Mutations in a minibinder against L-threonylcarbamoyladenylate synthase

The target was L-threonylcarbamoyladenylate synthase from the Patescibacteria group, possibly a single domain of it.

Target sequence: MKATLVEDLSWRKLAFLLKGGAVVVMPTDTIYGICGSALIKKTVEKIYELRKRTPQKPMIILISSLRDLKTFKINIAKKDKEILKKIWPARISVILECQGKKFEYLHRGTKTLALRLPPNNFLKNVLKISGPLVAPSANWEGETPAETALEAKKYFGKRVVYYNGGKMINQASTLIKLKNGKLEMIRKGEDWQKLKMLKLKKQ

Starting binder sequence: MSINMTNEEVRQMLLRRAAQLRVELAEATALLDGAIRNGASEDIIEDYAEDKEFYQEHLEVVLNGLKEIQ

Predicted complex (target, then binder):
């Protein structure tokens, strides 16, 4: 609480840092992420290098609104858009088709992006300023995700900025694929029960 | 301590980003102007206009950040 008052401008400073292309280890709506602007190719490539991530695997992208789908030139059927409105905001990431070469540095040849509209107010406020963020877990590929900024520092050292939000012990988001009104569960994680409560079709 | 960067470091990042966005905006503007001049379809012109607006909006955010981060 007291640290929050002293650092009232810190979340806005974080948001402008991200807008400017910084790579930041920070809390998300699920676990700590190593985050950067999804709109800056150099930043995305730096995150692949720092995470030692397989270059063919897309990273999850956090968005602030459904308008961000247009930013990525994602064309979705009206039926699927209505389903997204029922799912989001939630700790659920959704794989959607993304064609074209403009965003190849994001979809890595798969022609899909995994997106999430998070429910966390802090993160929504940051995203409104920063724009969309890639947000893979804060760890080298295949290793244990960091639960604190200090643990993440063991992976990335002084090469990135750290935004300390305490310890995060949640699971990763639930991951689904959505196409033509059909849902496919890819990974069960946070908020998976919301899909059952909405009585969406099993796939 | 949440952020470990000085305001001047943040400002320098934002200045570089503004320069990049100005280049992107100029390119998007040229594409739109060329499409109009060449009689491109309404869909193509609208797509290029949306790209130009996108870079204008993002540049504005960065410029506002430069005013805010002292």
């Amino acid at each position: 609480m007291k640290a929050t008052l002293v650092e009232d401008l810190s979340w806005r400073k974080l948001a402008f840092l991200l807008k400017g292309g910084a790579v930041v280890v920070m809390p998300t709506d699920t676990i700590y992420g190593i985050c950067g602007s999804a709109l800056i190719k150099k930043t995305v490539e730096k995150i692949y290098e720092l995470r030692k991530r397989t270059p063919q695997k897309p990273m999850i992208i956090l968005i602030s609104s459904l308008r961000d789908l247009k930013t990525f030139k994602i064309n979705i059927a009206k039926k699927d858009k209505e389903i997204l409105k029922k799912i989001w905001p939630a700790r659920i990431s959704v794989i959607l088709e993304c064609q074209g070469k403009k965003f190849e540095y994001l979809h890595r040849g798969t022609k899909t992006l995994a997106l999430r509209l998070p429910p966390n107010n802090f993160l929504k406020n940051v995203l409104k300023i920063s724009g969309p963020l890639v947000a893979p877990s804060a760890n080298w590929e295949g290793e244990t995700p960091a639960e604190t900024a200090l643990e993440a520092k063991k992976y990335f050292g002084k090469r990135v900025v750290y935004y300390n939000g305490g310890k995060m012990i949640n699971q990763a988001s639930t991951l689904i694929k959505l196409k033509n009104g059909k849902l496919e569960m890819i990974r069960k994680g946070e908020d998976w029960q919301k899909l059952k409560m909405l009585k969406l079709k099993k796939q | 301590m949440s952020i470990n960067m000085t305001n001047e470091e943040v400002r320098q990042m934002l200045l570089r980003r503004a320069a990049q966005l100005r280049v992107e905006l100029a390119e998007a503007t040229a594409l739109l102007d060329g499409a109009i001049r060449n009689g491109a379809s309404e869909d193509i012109i609208e797509d290029y206009a949306e790209d130009k607006e996108f870079y204008q909006e993002h540049l504005e955010v960065v410029l506002n950040g430069l005013k805010e981060i002292q």

None of these binders was made or assayed, and all structures and binding effects are computed predictions.

In round 1, with M to V at position 1, I to E at 3, H to P at 58 and G to A at 65, the binder's predicted hold loosened greatly. No reliable pose emerged, and the starting design remained the current lead. Binder I3 had packed against target K13, L14, L17 and Y163, a largely nonpolar site probably ill suited to glutamate. Proline may also have distorted the second helix, where binder H58 had hydrogen-bonded to target K19.

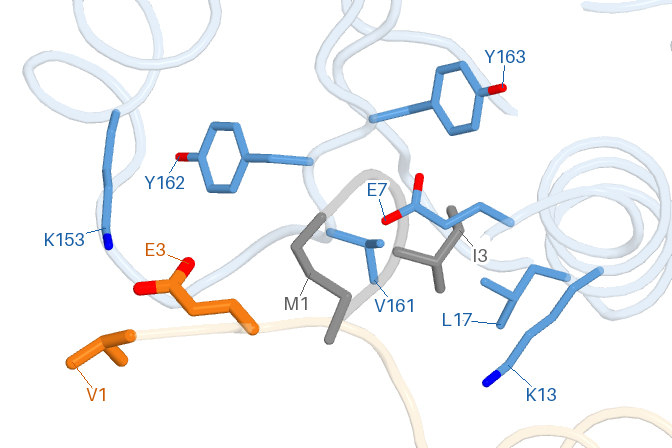
I to E at 3 and M to V at 1, overlaid on the earlier pose near target K13, L17 and Y163, with old side chains gray, new ones orange and target residues blue. Dashes in these pictures mark polar contacts in a single prediction; some don't hold up in repeat predictions, and the text doesn't count them.

In round 2, L to P at position 14, E to L at 57, E to D at 68 and I to V at 69 strongly disfavored predicted binding and were discarded. The binder could not be placed with confidence. Its L14, E68 and I69 had all rested on target F16, with E68 also forming a salt bridge to target R12. Shorter side chains and a proline within the first helix plausibly undermined this cluster.

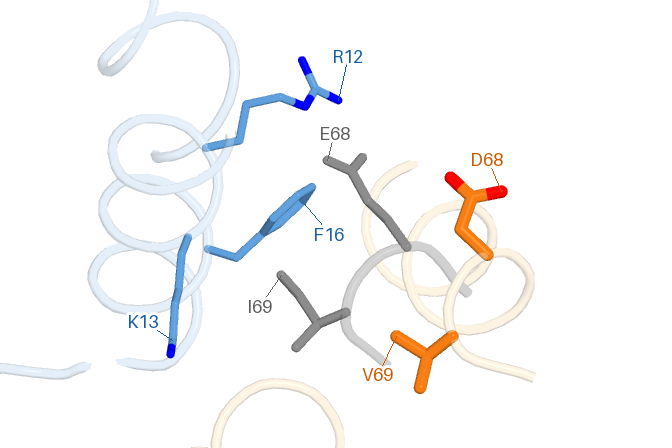
I to V at 69 and E to D at 68, overlaid near target R12, K13 and F16.

When round 3 introduced M to L at position 13, E to M at 50, F to Q at 54 and I to F at 69, predicted binding improved, and this variant became the current lead. Binder L13 exchanged contact with target G21 for L17, while M50 gave up a salt bridge to target K70 and packed against K73. Binder Q54 kept target T71 but lost L39, and F69 retained target K13 and F16. Binder D51 gained a salt bridge to target K102. Better nonpolar fit may have contributed, but no mutation was isolated.

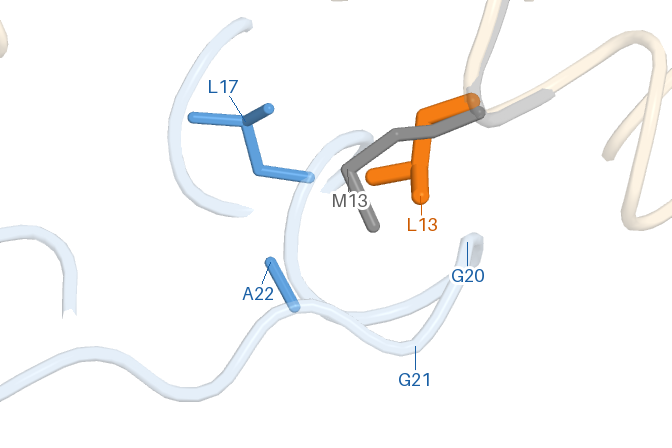
M to L at 13 beside target L17, G20, G21 and A22.

With M to V at position 1, I to E at 3, Q to F at 54 and H to P at 58 in round 4, the modelled hold loosened, and the variant was dropped. The pose shifted. Binder E3 left isoleucine's nonpolar site for target L5, and P58 lacked the hydrogen bond to target K19. These losses apparently outweighed the wider packing of binder F54 against target L39, T71, K102 and F103.

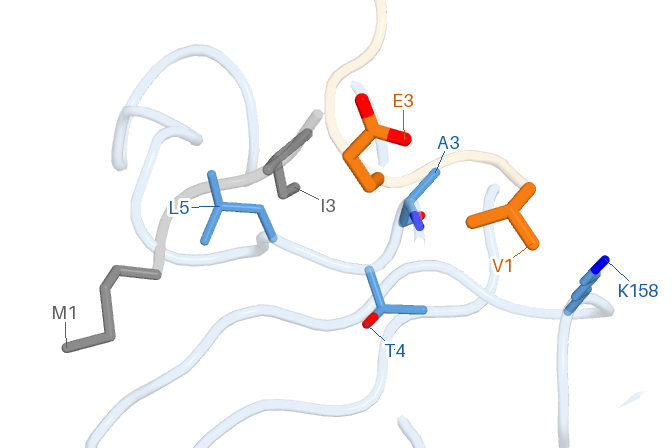
I to E at 3 and M to V at 1 near target T4 and L5, with the old binder overlaid on the new pose.

In round 5, Q to N at position 54, Y to W at 55 and F to Y at 69 disfavored computed binding and were not kept. The shorter binder N54 hardly reached target T71, and W55 found no stable partner. Binder Y69 kept target F16 but lost K13, which also lost its hydrogen bond to binder N7, perhaps accounting for part of the decline.

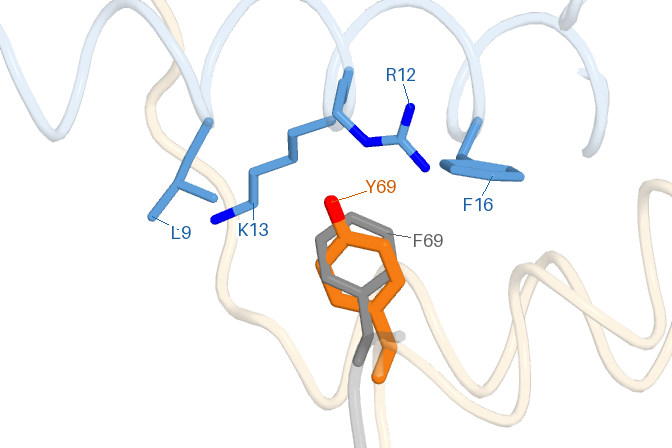
F to Y at 69 near target R12, K13 and F16.

When round 6 introduced L to M at position 13, Q to F at 54, H to K at 58 and K to E at 67, predicted binding weakened sharply, leaving the current lead in place. No dependable complex was obtained. Binder H58 had lain against target K19, where a lysine could bring charge repulsion.

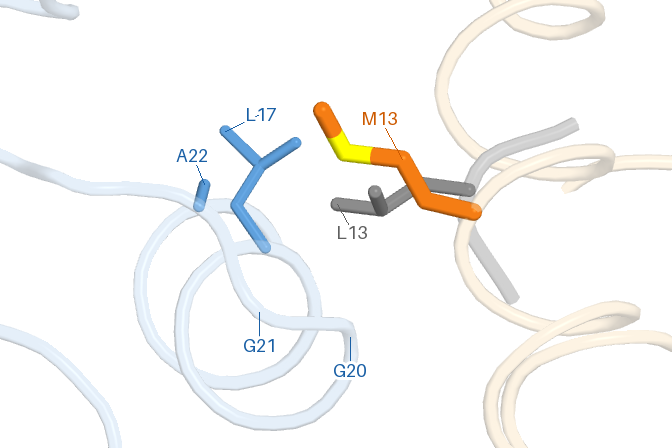
L to M at 13 near target L17, G20 and A22.

With L to M at position 13, H to K at 58 and F to I at 69 in round 7, the expected hold loosened markedly, and the set was rejected. The pose was again uncertain. Binder M13 and I69 had both been accommodated in the starting design, so suspicion fell on binder K58.

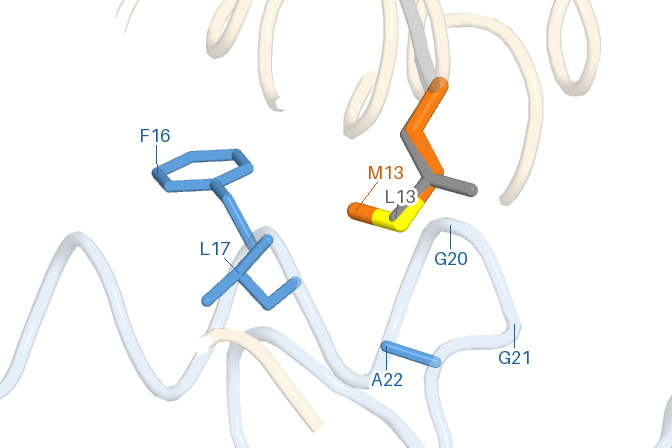
L to M at 13, overlaid near target F16, L17 and G20.

In round 8, M to S at position 1, D to W at 47 and V to F at 61 heavily disfavored predicted binding and were set aside. No convincing placement was found. Tryptophan could not preserve the salt bridge from binder D47 to target K73, and phenylalanine may have crowded the site where binder V61 had met target K19 and I129.

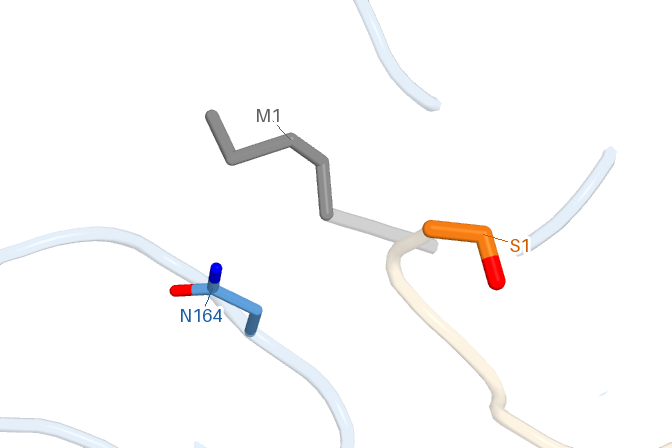
M to S at 1 near target N164.

When round 9 introduced S to Y at position 2, V to W at 61 and E to W at 68, modelled binding became far weaker, and the current lead stood. Binder Y2 only brushed the target, while W61 packed on target F16 and I129 but lost K19. Binder W68 lay against target R12 and F16 without the former salt bridge. Aromatic packing seemingly did not compensate.

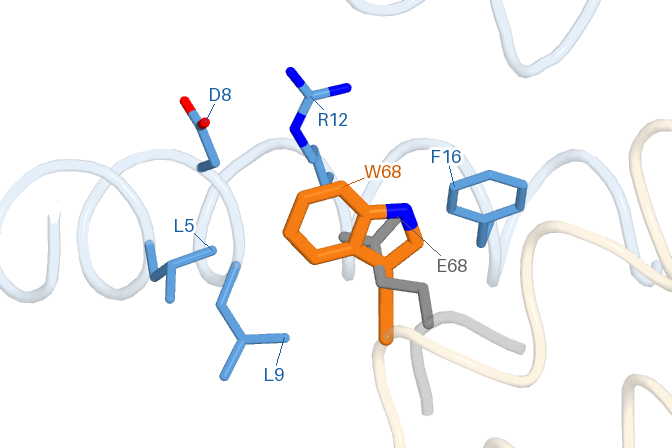
E to W at 68 near target L9, R12 and F16.

With M to Y at position 5, L to F at 14, Q to L at 54 and F to R at 69 in round 10, the predicted hold loosened severely, and none was retained. The binding mode was unresolved. Rigid rings may have fitted poorly where binder M5 had met target L17 and V161 and binder L14 had met target F16. Arginine also put positive charge near target K13.

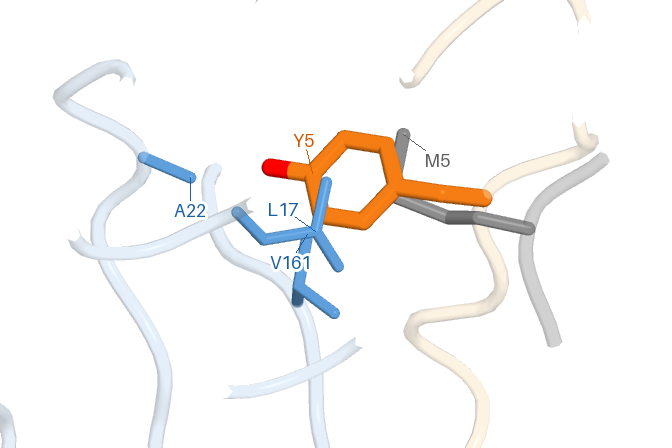
M to Y at 5, overlaid near target L17, A22 and V161.

In round 11, L to M at position 13, D to Q at 47, E to D at 68 and F to A at 69 greatly disfavored computed binding and were abandoned. No trustworthy pose resulted. The mutations neutralized the partner of target K73, shortened that of target R12 and removed a ring from target F16, any of which could have mattered.

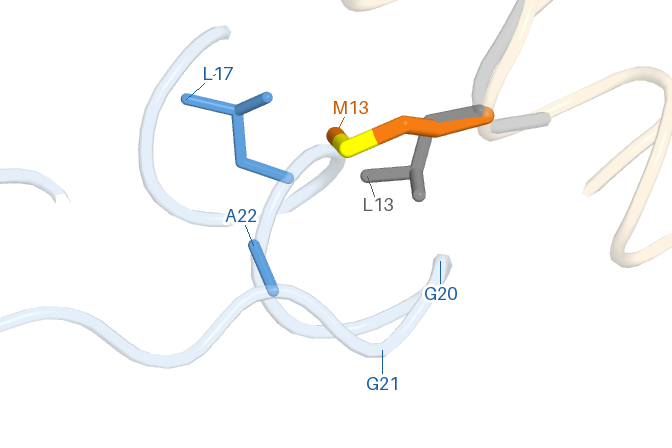
L to M at 13, overlaid near target L17, G21 and A22.

When round 12 introduced R to S at position 17, D to Q at 47, V to Y at 61 and G to Q at 65, predicted binding weakened greatly, so the current lead was kept. The binder adopted a different pose, in which S17 and Q47 had no lasting contacts and Q65 grazed target K13. Binder Y61 moved from target K19 and I129 to R12 and F16, again suggesting that a ring suited the original site poorly.

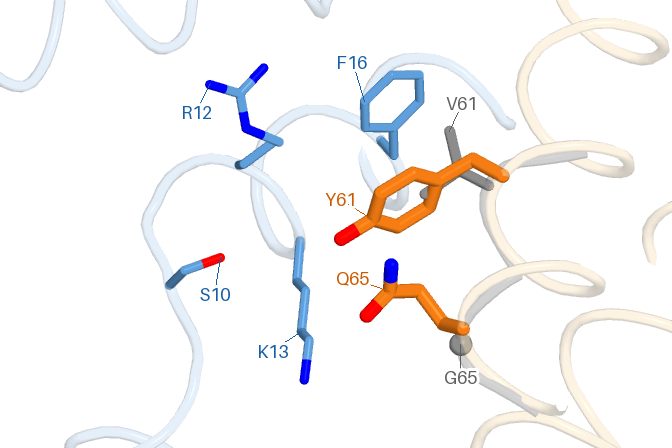
V to Y at 61 and G to Q at 65 near target R12, K13 and F16, with the old binder overlaid on the new pose.

With V to N at position 10, D to K at 51, Q to Y at 54 and F to N at 69 in round 13, the modelled hold loosened drastically, and the variant was discarded. Its placement was unreliable. Binder D51 had paired with target K73 and K102, which would likely repel lysine, and both asparagines replaced nonpolar packing groups.

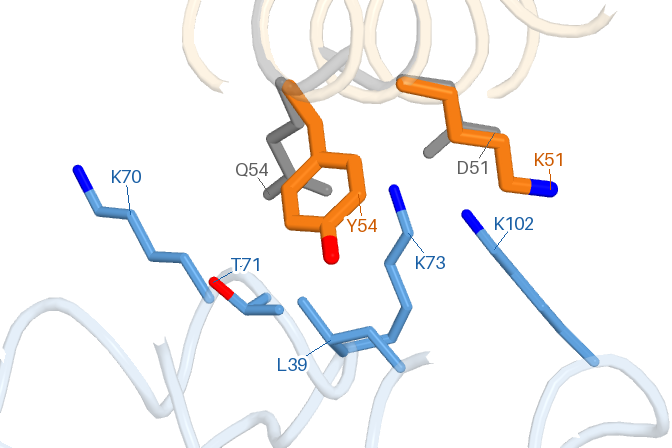
Q to Y at 54 and D to K at 51, overlaid near target T71, K73 and K102.

In round 14, M to F at position 5, N to D at 7, V to D at 10 and V to D at 62 strongly disfavored predicted binding and were dropped. No pose was well supported. Binder V10 had packed against target K13 and L17, and binder V62 against target K19. Despite these lysines, aspartate was probably a poor substitute for nonpolar contact.

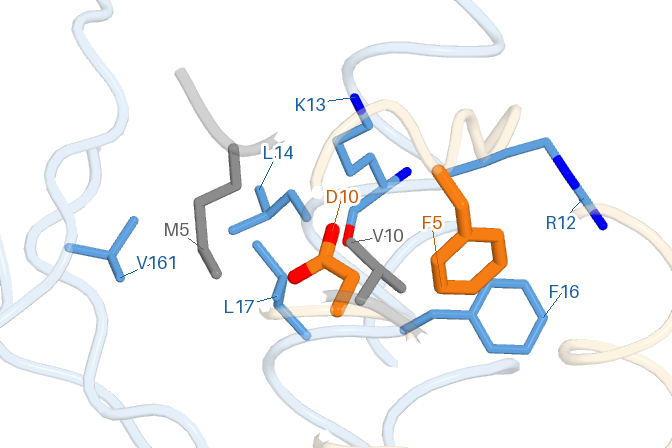
M to F at 5 and V to D at 10, overlaid near target K13, L17 and V161.

When round 15 introduced I to L at position 3, L to N at 13, L to Y at 14 and D to E at 51, expected binding fell steeply, and the current lead stayed. The complex could not be modelled reliably. Asparagine brought polarity to the site at target L17, G20 and A22, and tyrosine added bulk at target F16, but neither could be singled out.

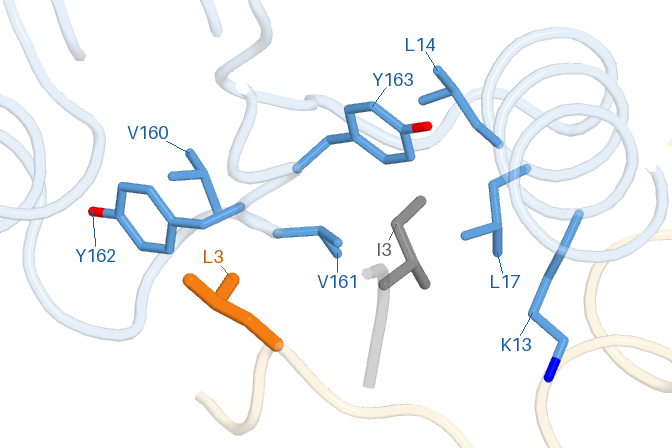
I to L at 3, overlaid near target L14, L17 and Y163.

With M to Q at position 1, L to M at 13 and Y to L at 55 in round 16, the predicted hold was essentially unchanged, and the current lead was retained. Binder positions 1 and 55 lost only marginal contacts, and S2 gained a backbone hydrogen bond to target N164. Binder M13 preserved leucine's contacts, so it was unlikely to have caused the declines in rounds 6, 7 and 11 by itself.

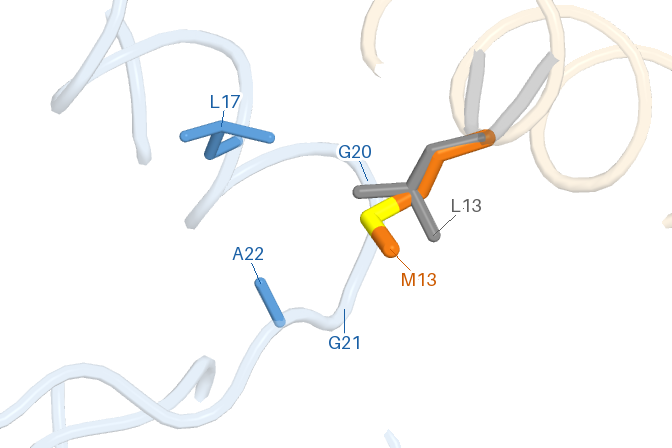
L to M at 13 against target L17, G20 and A22.

In round 17, R to F at position 17, H to A at 58 and N to Q at 64 favored predicted binding and were carried forward. In a shifted pose, binder F17 left target I40 and covered L17, G20, G21 and A22, where the glycines plausibly left room for a flat ring. Binder A58 still touched target K19, so histidine's hydrogen bond was dispensable here. The longer binder Q64 reached target F16, and binder E24 gained a salt bridge to target K42, although binder I3 and L13 lost some packing. Individual contributions could not be separated.

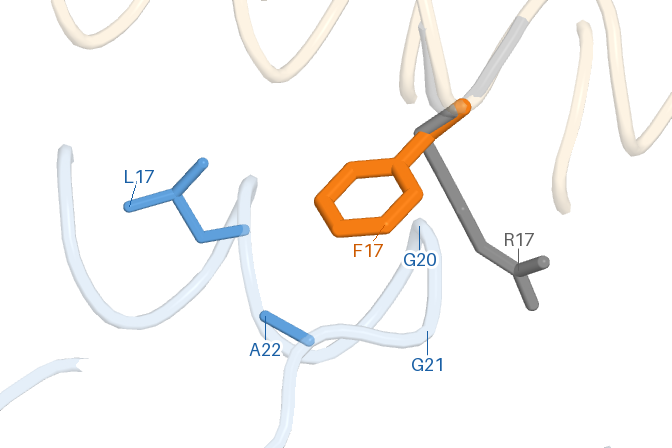
R to F at 17 against target L17, G20, G21 and A22, with the old binder overlaid on the new pose.

This variant, combining rounds 3 and 17, was the best overall. It was predicted to bind far better than the starting design, through a confidently modelled interface.

Final binder sequence: MSINMTNEEVRQLLLRFAAQLRVELAEATALLDGAIRNGASEDIIEDYAMDKEQYQEALEVVLQGLKEFQ

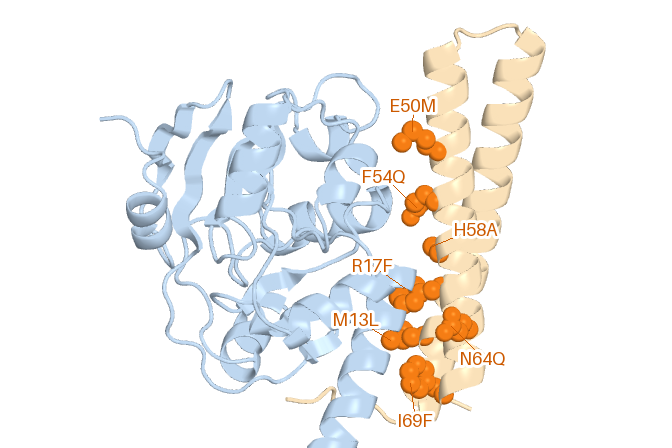
The final complex, with the target pale blue, the binder pale orange and side chains differing from the start as orange spheres.

Overall, the predictions favored nonpolar coverage of target K13, F16, L17 and the neighboring G20 to A22, V161 and Y163. This came from aliphatic binder side chains at 3, 5, 10, 13 and 14 and phenylalanines at 17 and 69. Compact binder A58 and V61 suited target K19, with glutamines at 54 and 64 reaching target L39 and F16. Acidic binder residues at 24, 47, 51, 57 and 68 paired with target K42, K73, K102, K19 and R12, respectively. Although mutations were always tried in groups, the predictions argued against helical prolines, charged or polar replacements at 3, 10 and 13, lysine at 51 or 58, rings at 61, and loss of the acids at 47 and 68.